User: The target is a putative N-terminal acetyltransferase from Plasmodium: MASYQYLSYVDLYKINNINLDPFTEVFNDKFYLRYIYKWPHMNIVTKEMDDHISGYIIGKEEGLGSNYHGHVTALSIEEDSRRTGRGIDLMNEFEKISKAIHVANFVDLFVRITNEPAINMYQKLGYIVNEEIVNYYCGNESALDMRKYLNMGASACVK

The starting design is an 88-residue minibinder: MSEELRRRQREFERLNPEIMQAILDAIEDGSMTLEDLEEEIEDARRELENPNLSDFIRWLIENRLELFEKTRRRLRRRRGRGGGGDDQ

In silico complex, binder last:
Amino acid sequence: MASYQYLSYVDLYKINNINLDPFTEVFNDKFYLRYIYKWPHMNIVTKEMDDHISGYIIGKEEGLGSNYHGHVTALSIEEDSRRTGRGIDLMNEFEKISKAIHVANFVDLFVRITNEPAINMYQKLGYIVNEEIVNYYCGNESALDMRKYLNMGASACVK
Amino acid sequence: MSEELRRRQREFERLNPEIMQAILDAIEDGSMTLEDLEEEIEDARRELENPNLSDFIRWLIENRLELFEKTRRRLRRRRGRGGGGDDQ
Repeated sequence: MASYQYLSYVDLYKINNINLDPFTEVFNDKFYLRYIYKWPHMNIVTKEMDDHISGYIIGKEEGLGSNYHGHVTALSIEEDSRRTGRGIDLMNEFEKISKAIHVANFVDLFVRITNEPAINMYQKLGYIVNEEIVNYYCGNESALDMRKYLNMGASACVK
Repeated sequence: MSEELRRRQREFERLNPEIMQAILDAIEDGSMTLEDLEEEIEDARRELENPNLSDFIRWLIENRLELFEKTRRRLRRRRGRGGGGDDQ
């Protein structure tokens, strides 16, 4: 059974195995440090019973007025833990924080257009494609800008 | 909700020392500059001018500002090598 904890700076070395995934963008330590001190409540890791980190979500809040939203900057699950629900759980926590603490209008993210498992998961969570961003990633790979609006009522039905 | 938010505040206060040390280390190895630190202080002060901040978000910004100001004071003492670090 996994536990959920805030990402700590001293534990950053524990995500190295996760960062070997070809869909995961790897950032330098200054990047992670900035997220930790600016949005300490929006960076969450899954910790397994043997204390290794099996997944993480890193994000922020940004925007003004109707554009105020949560942004998922990175979501990554180690290969051995994929399809165990860790990604869904992390997304659900980020959405809860964005809605309850920030009263954000939506959550958005960018995903490689070729990352079909991630796109399918986001669609099942209620994310819709807002825009295609041509050549967003290195090697001229396009991204999808995907969004989930949070303030649609109790049923959360987009119609 | 208020009790949950106060618990989160205490958790972040416990993390402040490790964050401060990480900033000090980043400045020492050159991955972060003193100008970056000063910019973060000014950004936090500017953010606090918003009258519509919730109590929890205001606290987060204030906590970050205090952390950076303490870090700046620590760095001034270290750079005052031989002359000592005086409070400002």

Where does it sit?

Model: Its three helices cover a target loop and its flanks from Tyr6 to Val10, a helix and loop from Lys30 to His41, and a helical patch at Ile101 and His102. All structures and outcomes here are computed, and none has been confirmed by experiment.

User: Leu15, in binder helix 1, makes no steady contact with the target. Weaker or stronger: the binder with L15M?

Model: Stronger, by prediction, so L15M enters the working design. Met15 rests against target Ser8. Its longer, unbranched side chain probably reaches a surface that leucine cannot.

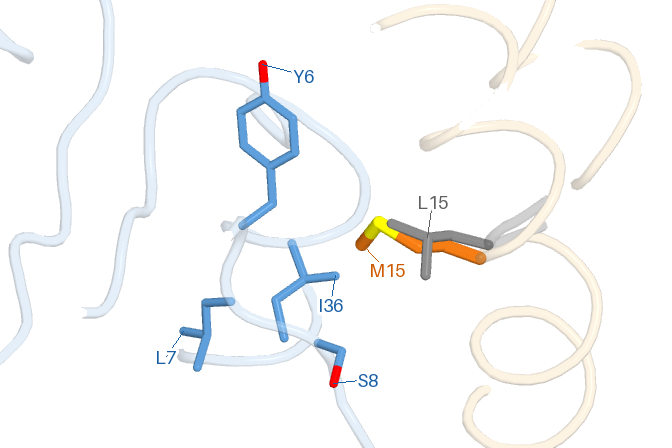
L15M near target Tyr6, Leu7, Ser8 and Ile36, with the old side chain gray, the new one orange and target residues blue. The close-ups each come from a single predicted structure, whose polar contacts are dashed; the text counts only contacts that most of the models share.

User: Phe56, in binder helix 3, lies against target His41 and Ile101. Does the F56Y variant represent an improvement in binding?

Model: No, a predicted regression, and Phe56 stays. Tyr56 keeps target Ile101 but loses His41, while binder Glu40 gains a salt bridge to target Lys38. The added hydroxyl may be awkward to accommodate in this partly nonpolar patch.

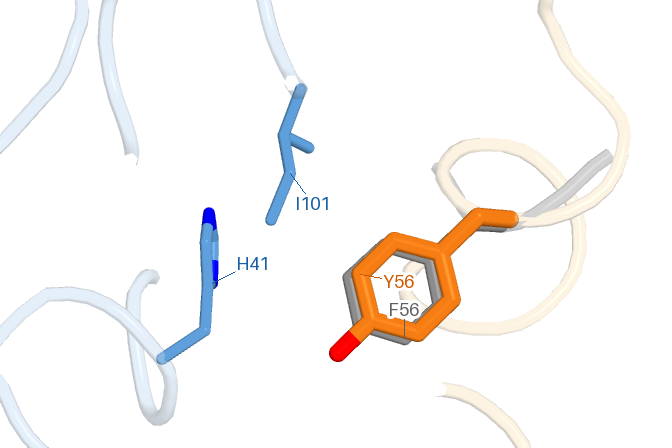
F56Y beside target His41 and Ile101.

User: Glu40, in binder helix 2, forms a salt bridge with target Arg34 and both hydrogen-bonds to and leans on Tyr37. Does E40K tend to improve or spoil binding?

Model: It is expected to spoil it badly. The variant cannot be placed on the target with confidence, so its contacts are unknown. A positive charge facing target Arg34 and Lys38 plausibly turns attraction into repulsion.

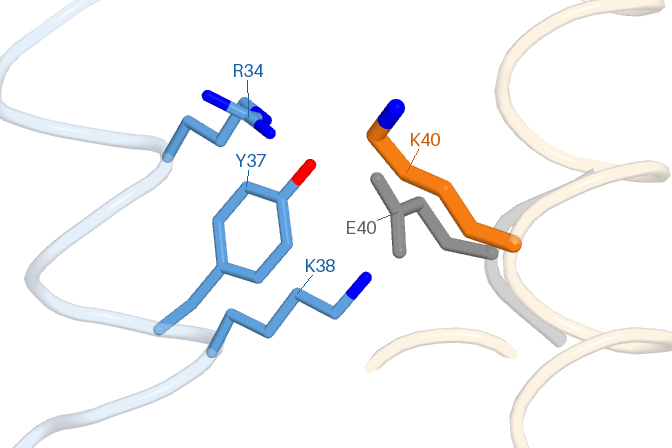
E40K with target Arg34, Tyr37 and Lys38.

User: Arg8, in binder helix 1, lies along target Tyr6 and hydrogen-bonds to it. Is R8Q an improvement or a regression over the working design?

Model: Neither; it is predicted to perform on par, and Arg8 stays. Gln8 preserves both interactions with target Tyr6, suggesting that a neutral polar side chain can do this job.

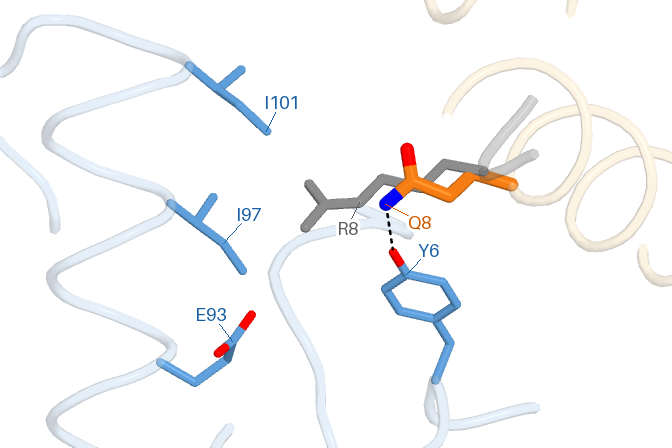
R8Q among target Tyr6, Glu93, Ile97 and Ile101.

User: Glu18, in binder helix 1, hydrogen-bonds to the backbone of target Tyr9 and touches Val10. Weaker or stronger: the binder with E18L?

Model: Weaker, as modelled. Leu18 still touches target Val10, and binder Glu40 gains a salt bridge to target Lys38, but the backbone hydrogen bond is gone. A bulky nonpolar group may shield that backbone from water while offering it no partner.

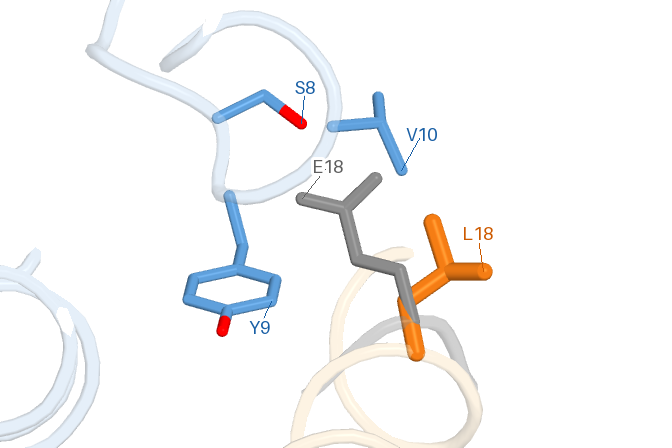
E18L beside target Ser8, Tyr9 and Val10.

User: E18M replaces the same glutamate at target Tyr9 and Val10. Does this variant represent an improvement?

Model: No, a computed regression. Met18 likewise keeps the contact with target Val10 without the hydrogen bond. Since a flexible chain also fares poorly, leucine's branching is unlikely to be the whole problem.

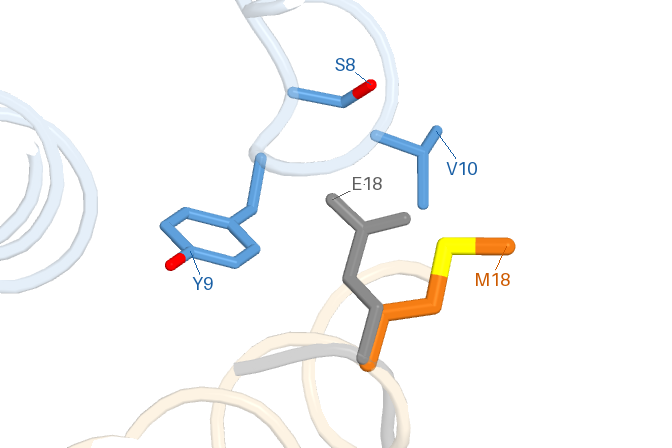
E18M beside target Ser8, Tyr9 and Val10.

User: Phe12, in binder helix 1, nestles against target Tyr6, Pro40 and His41. Does the F12Q substitution tend to improve or spoil binding?

Model: It spoils predicted binding severely. Gln12 retains only target Pro40, and binder Phe56 loses target His41. Binder Arg8, Ile23 and Glu40 gain contacts with target Ile101, Tyr37 and Lys38, respectively, without making up the difference. A polar amide seems a poor replacement for hydrophobic packing among these rings.

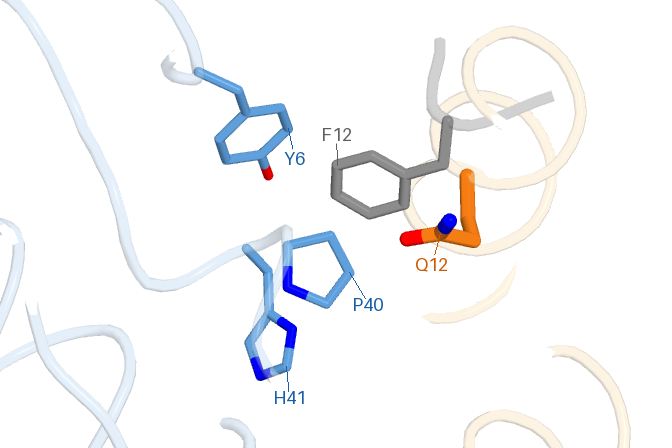
F12Q with target Tyr6, Pro40 and His41.

User: E40M replaces the binder glutamate that bonds to target Arg34 and Tyr37. Is it an improvement or a regression over the working design?

Model: A large predicted regression. Met40 still lies against target Tyr37 but makes neither the salt bridge nor the hydrogen bond. Binder Arg64 gains a hydrogen bond to the backbone of target Lys38, and binder Phe56 loses target His41. With a neutral residue failing as well as lysine, the carboxylate itself appears important.

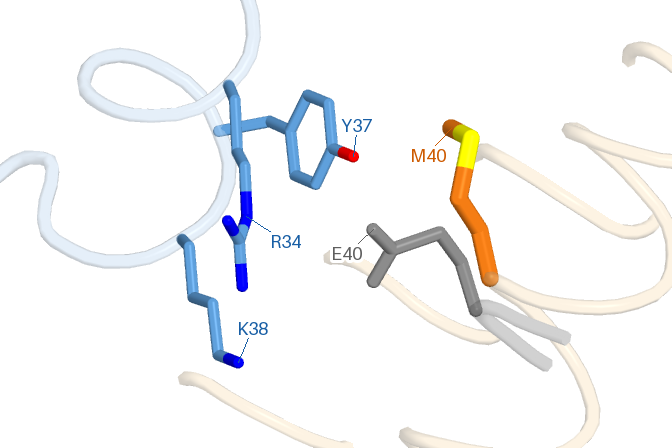
E40M with target Arg34, Tyr37 and Lys38.

User: Ala22, in binder helix 1, sits against target Tyr9 and Leu33. Weaker or stronger: the binder with A22R?

Model: Weaker in the prediction. Arg22 keeps both neighbors and adds a salt bridge to target Asp29, so the contacts do not explain the loss. Fitting a long, charged chain where a methyl group sat may cost more than the bridge returns.

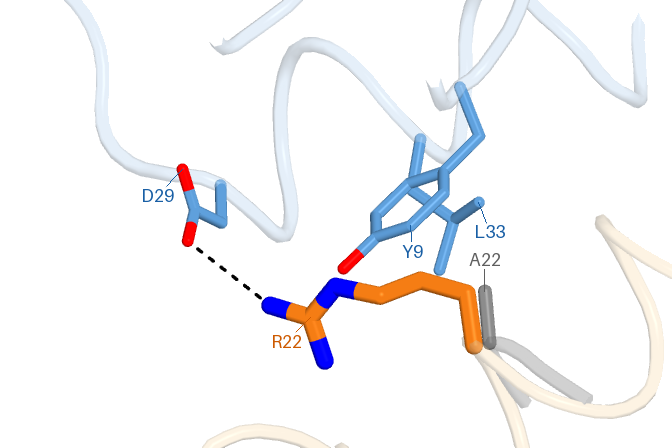
A22R among target Tyr9, Asp29 and Leu33.

User: E18A shortens the binder side chain that reaches target Val10 and the Tyr9 backbone. Does this variant improve binding?

Model: No; predicted binding is neither better nor worse, and Glu18 stays. Ala18 only grazes those target residues. The hydrogen bond therefore looks dispensable, and the trouble with leucine and methionine more likely comes from their nonpolar bulk.

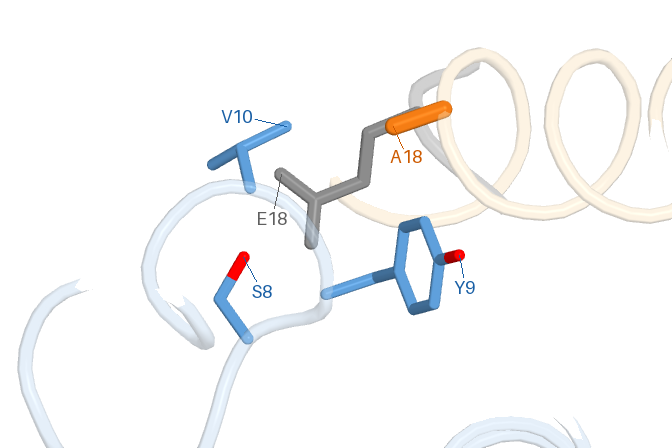
E18A beside target Ser8, Tyr9 and Val10.

User: Phe68, in binder helix 3, rests against target Tyr37. Does F68Q tend to improve or spoil binding?

Model: It is predicted to spoil it greatly. Gln68 hardly reaches target Tyr37, although binder Ile19 now touches that ring, and binder Glu18 loses its hydrogen bond to the target Tyr9 backbone. The likely cost is the broad nonpolar surface that phenylalanine offers the tyrosine.

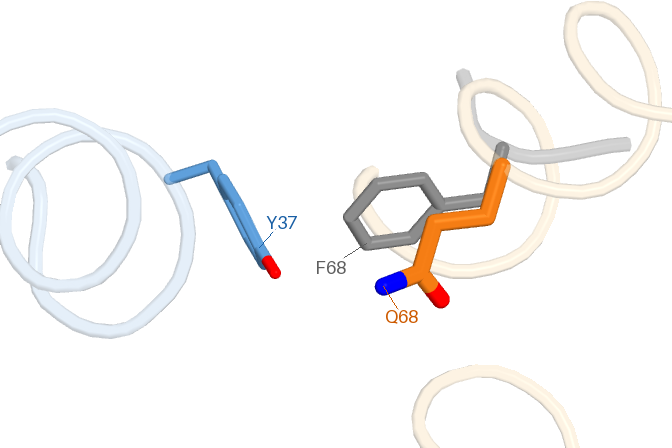
F68Q next to target Tyr37.

User: F12I replaces the binder ring that meets target Tyr6, Pro40 and His41. Is it an improvement or a regression over the working design?

Model: A predicted improvement, so F12I joins L15M in the working design. Ile12 keeps target Tyr6 and Pro40 while giving up His41. New packing appears between binder Arg8 and target Ile101, binder Met15 and target Tyr6, and binder Glu18 and target Ser8. Taken with F12Q, this suggests that the position needs hydrophobicity but no ring, and that a smaller nonpolar residue lets helix 1 settle better.

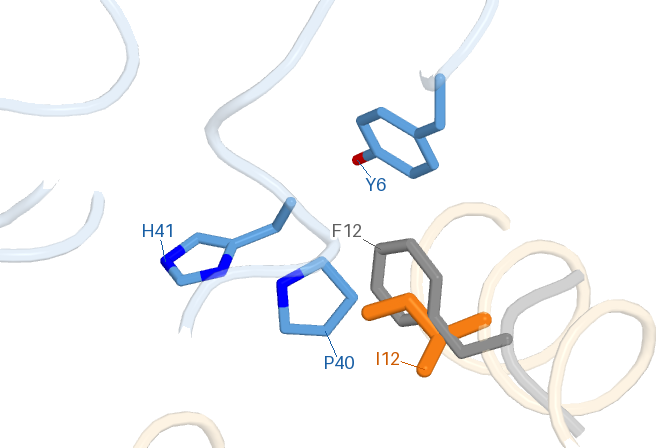
F12I with target Tyr6, Pro40 and His41.

User: Asp36, in binder helix 2, pairs with target Lys30 in the starting design but only brushes it in the working design. Weaker or stronger: the binder with D36E?

Model: Neither, as computed, so Asp36 stays. The longer Glu36 does form a salt bridge with target Lys30. Competition from water and the cost of ordering flexible side chains may cancel the benefit.

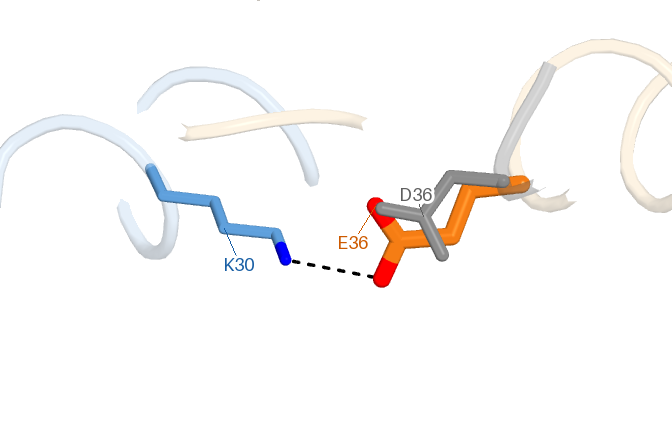
D36E next to target Lys30.

User: Ile19, in binder helix 1, touches target Ile36 and Tyr37. Does the I19V variant represent an improvement?

Model: No; modelled binding is about the same, and Ile19 stays. Val19 keeps target Tyr37 but loses Ile36, while binder Arg8 and Glu18 slip off target Ile101 and Ser8, respectively. A smaller branched hydrophobe apparently suffices here.

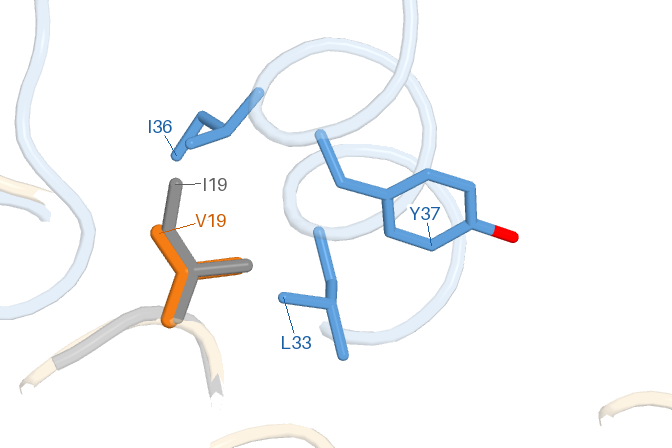
I19V among target Leu33, Ile36 and Tyr37.

User: Leu5, early in binder helix 1, leans on target Ile101. Does the L5I substitution tend to improve or spoil binding?

Model: It tends to spoil it, by prediction. Ile5 has no lasting target contact, and binder Ile23 loses target Tyr37. Isoleucine is the same size as leucine but branches closer to the backbone, which probably leaves it the wrong shape to reach target Ile101.

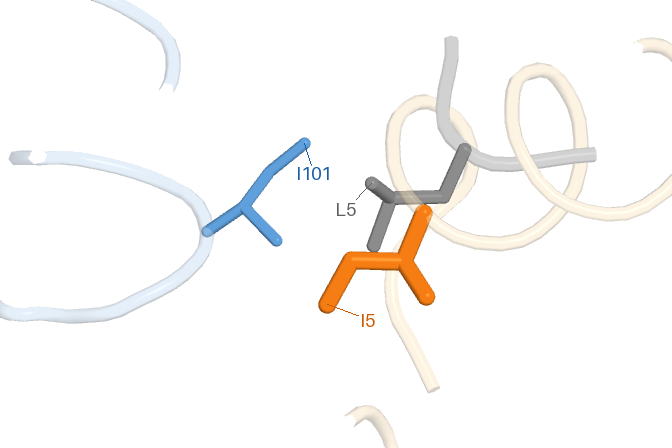
L5I next to target Ile101.

User: Ile23, in binder helix 1, lies against target Leu33 and Tyr37. Is I23L an improvement or a regression over the working design?

Model: Neither; its expected binding is on par, and Ile23 stays. Leu23 keeps both contacts, though binder Arg8, Ile19 and Ile57 lose target Ile101, Tyr37 and His102, respectively. This spot seems to accept either branching pattern.

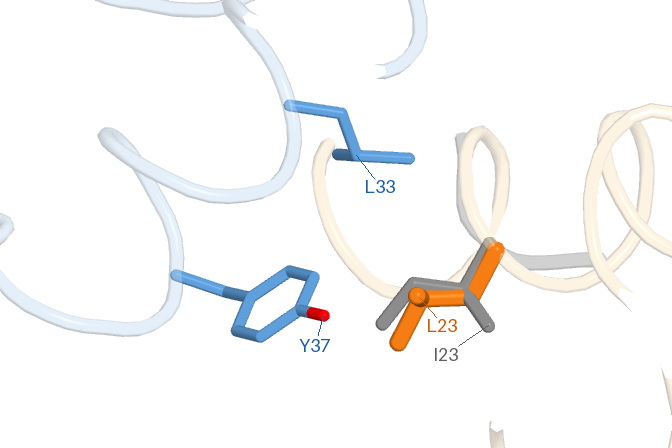
I23L with target Leu33 and Tyr37.

User: Binder Glu18 now touches target Ser8 and Val10 and hydrogen-bonds to the Tyr9 backbone. Weaker or stronger: the binder with E18Q?

Model: Neither, in the prediction, so Glu18 stays. Gln18 keeps those contacts and adds a hydrogen bond to the target Val10 backbone. Binder Glu11 gains one to the target Tyr6 backbone, while binder Ile23 loses target Tyr37. As with alanine, the charge appears unnecessary, and extra hydrogen bonds bring no evident gain.

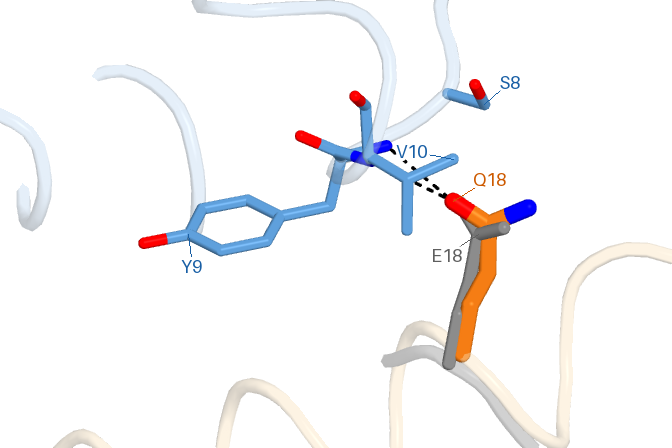
E18Q beside target Ser8, Tyr9 and Val10.

User: Which design comes out best overall?

Model: The one carrying L15M+F12I, which is predicted to bind far better than the start and has a confidently modelled interface.

Its sequence is: MSEELRRRQREIERMNPEIMQAILDAIEDGSMTLEDLEEEIEDARRELENPNLSDFIRWLIENRLELFEKTRRRLRRRRGRGGGGDDQ

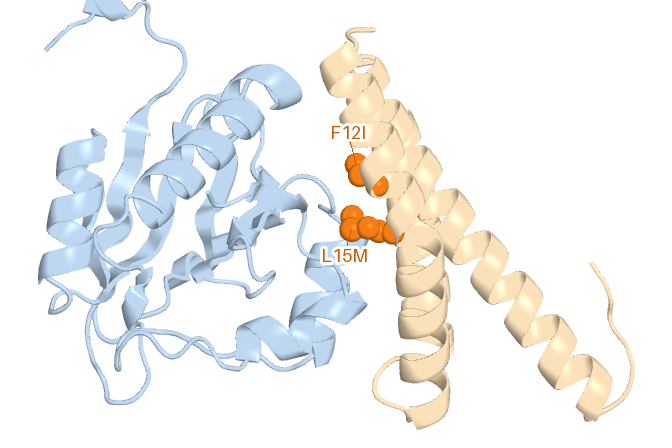
The whole final complex, with the target pale blue, the binder pale orange and the L15M+F12I side chains as orange spheres.

User: What does this target want from a binder?

Model: The predictions favor an acidic anchor supported by well-fitted hydrophobic packing. The anchor is binder Glu40, facing target Arg34 and Tyr37, with binder Phe68 supplying a large nonpolar surface against that same tyrosine. On binder helix 1, they favor a compact hydrophobe, Ile12, against target Tyr6 and Pro40, a flexible Met15 reaching target Tyr6 and Ser8, and leucine's shape at position 5 against target Ile101. They also prefer a small alanine to arginine at binder position 22, and phenylalanine to tyrosine at 56.

There is more freedom elsewhere in the binder. Taken singly, glutamine at 8, alanine or glutamine at 18, valine at 19, leucine at 23 and glutamate at 36 all leave computed binding about level.

The predictions argue most strongly against removing or reversing the charge at binder position 40 and against a polar amide at 12 or 68, and they also disfavor bulky nonpolar residues at 18. An added salt bridge or hydrogen bond is not enough reason to expect tighter binding, since the predicted gains here come from exchanging one nonpolar side chain for another that seems to fit better.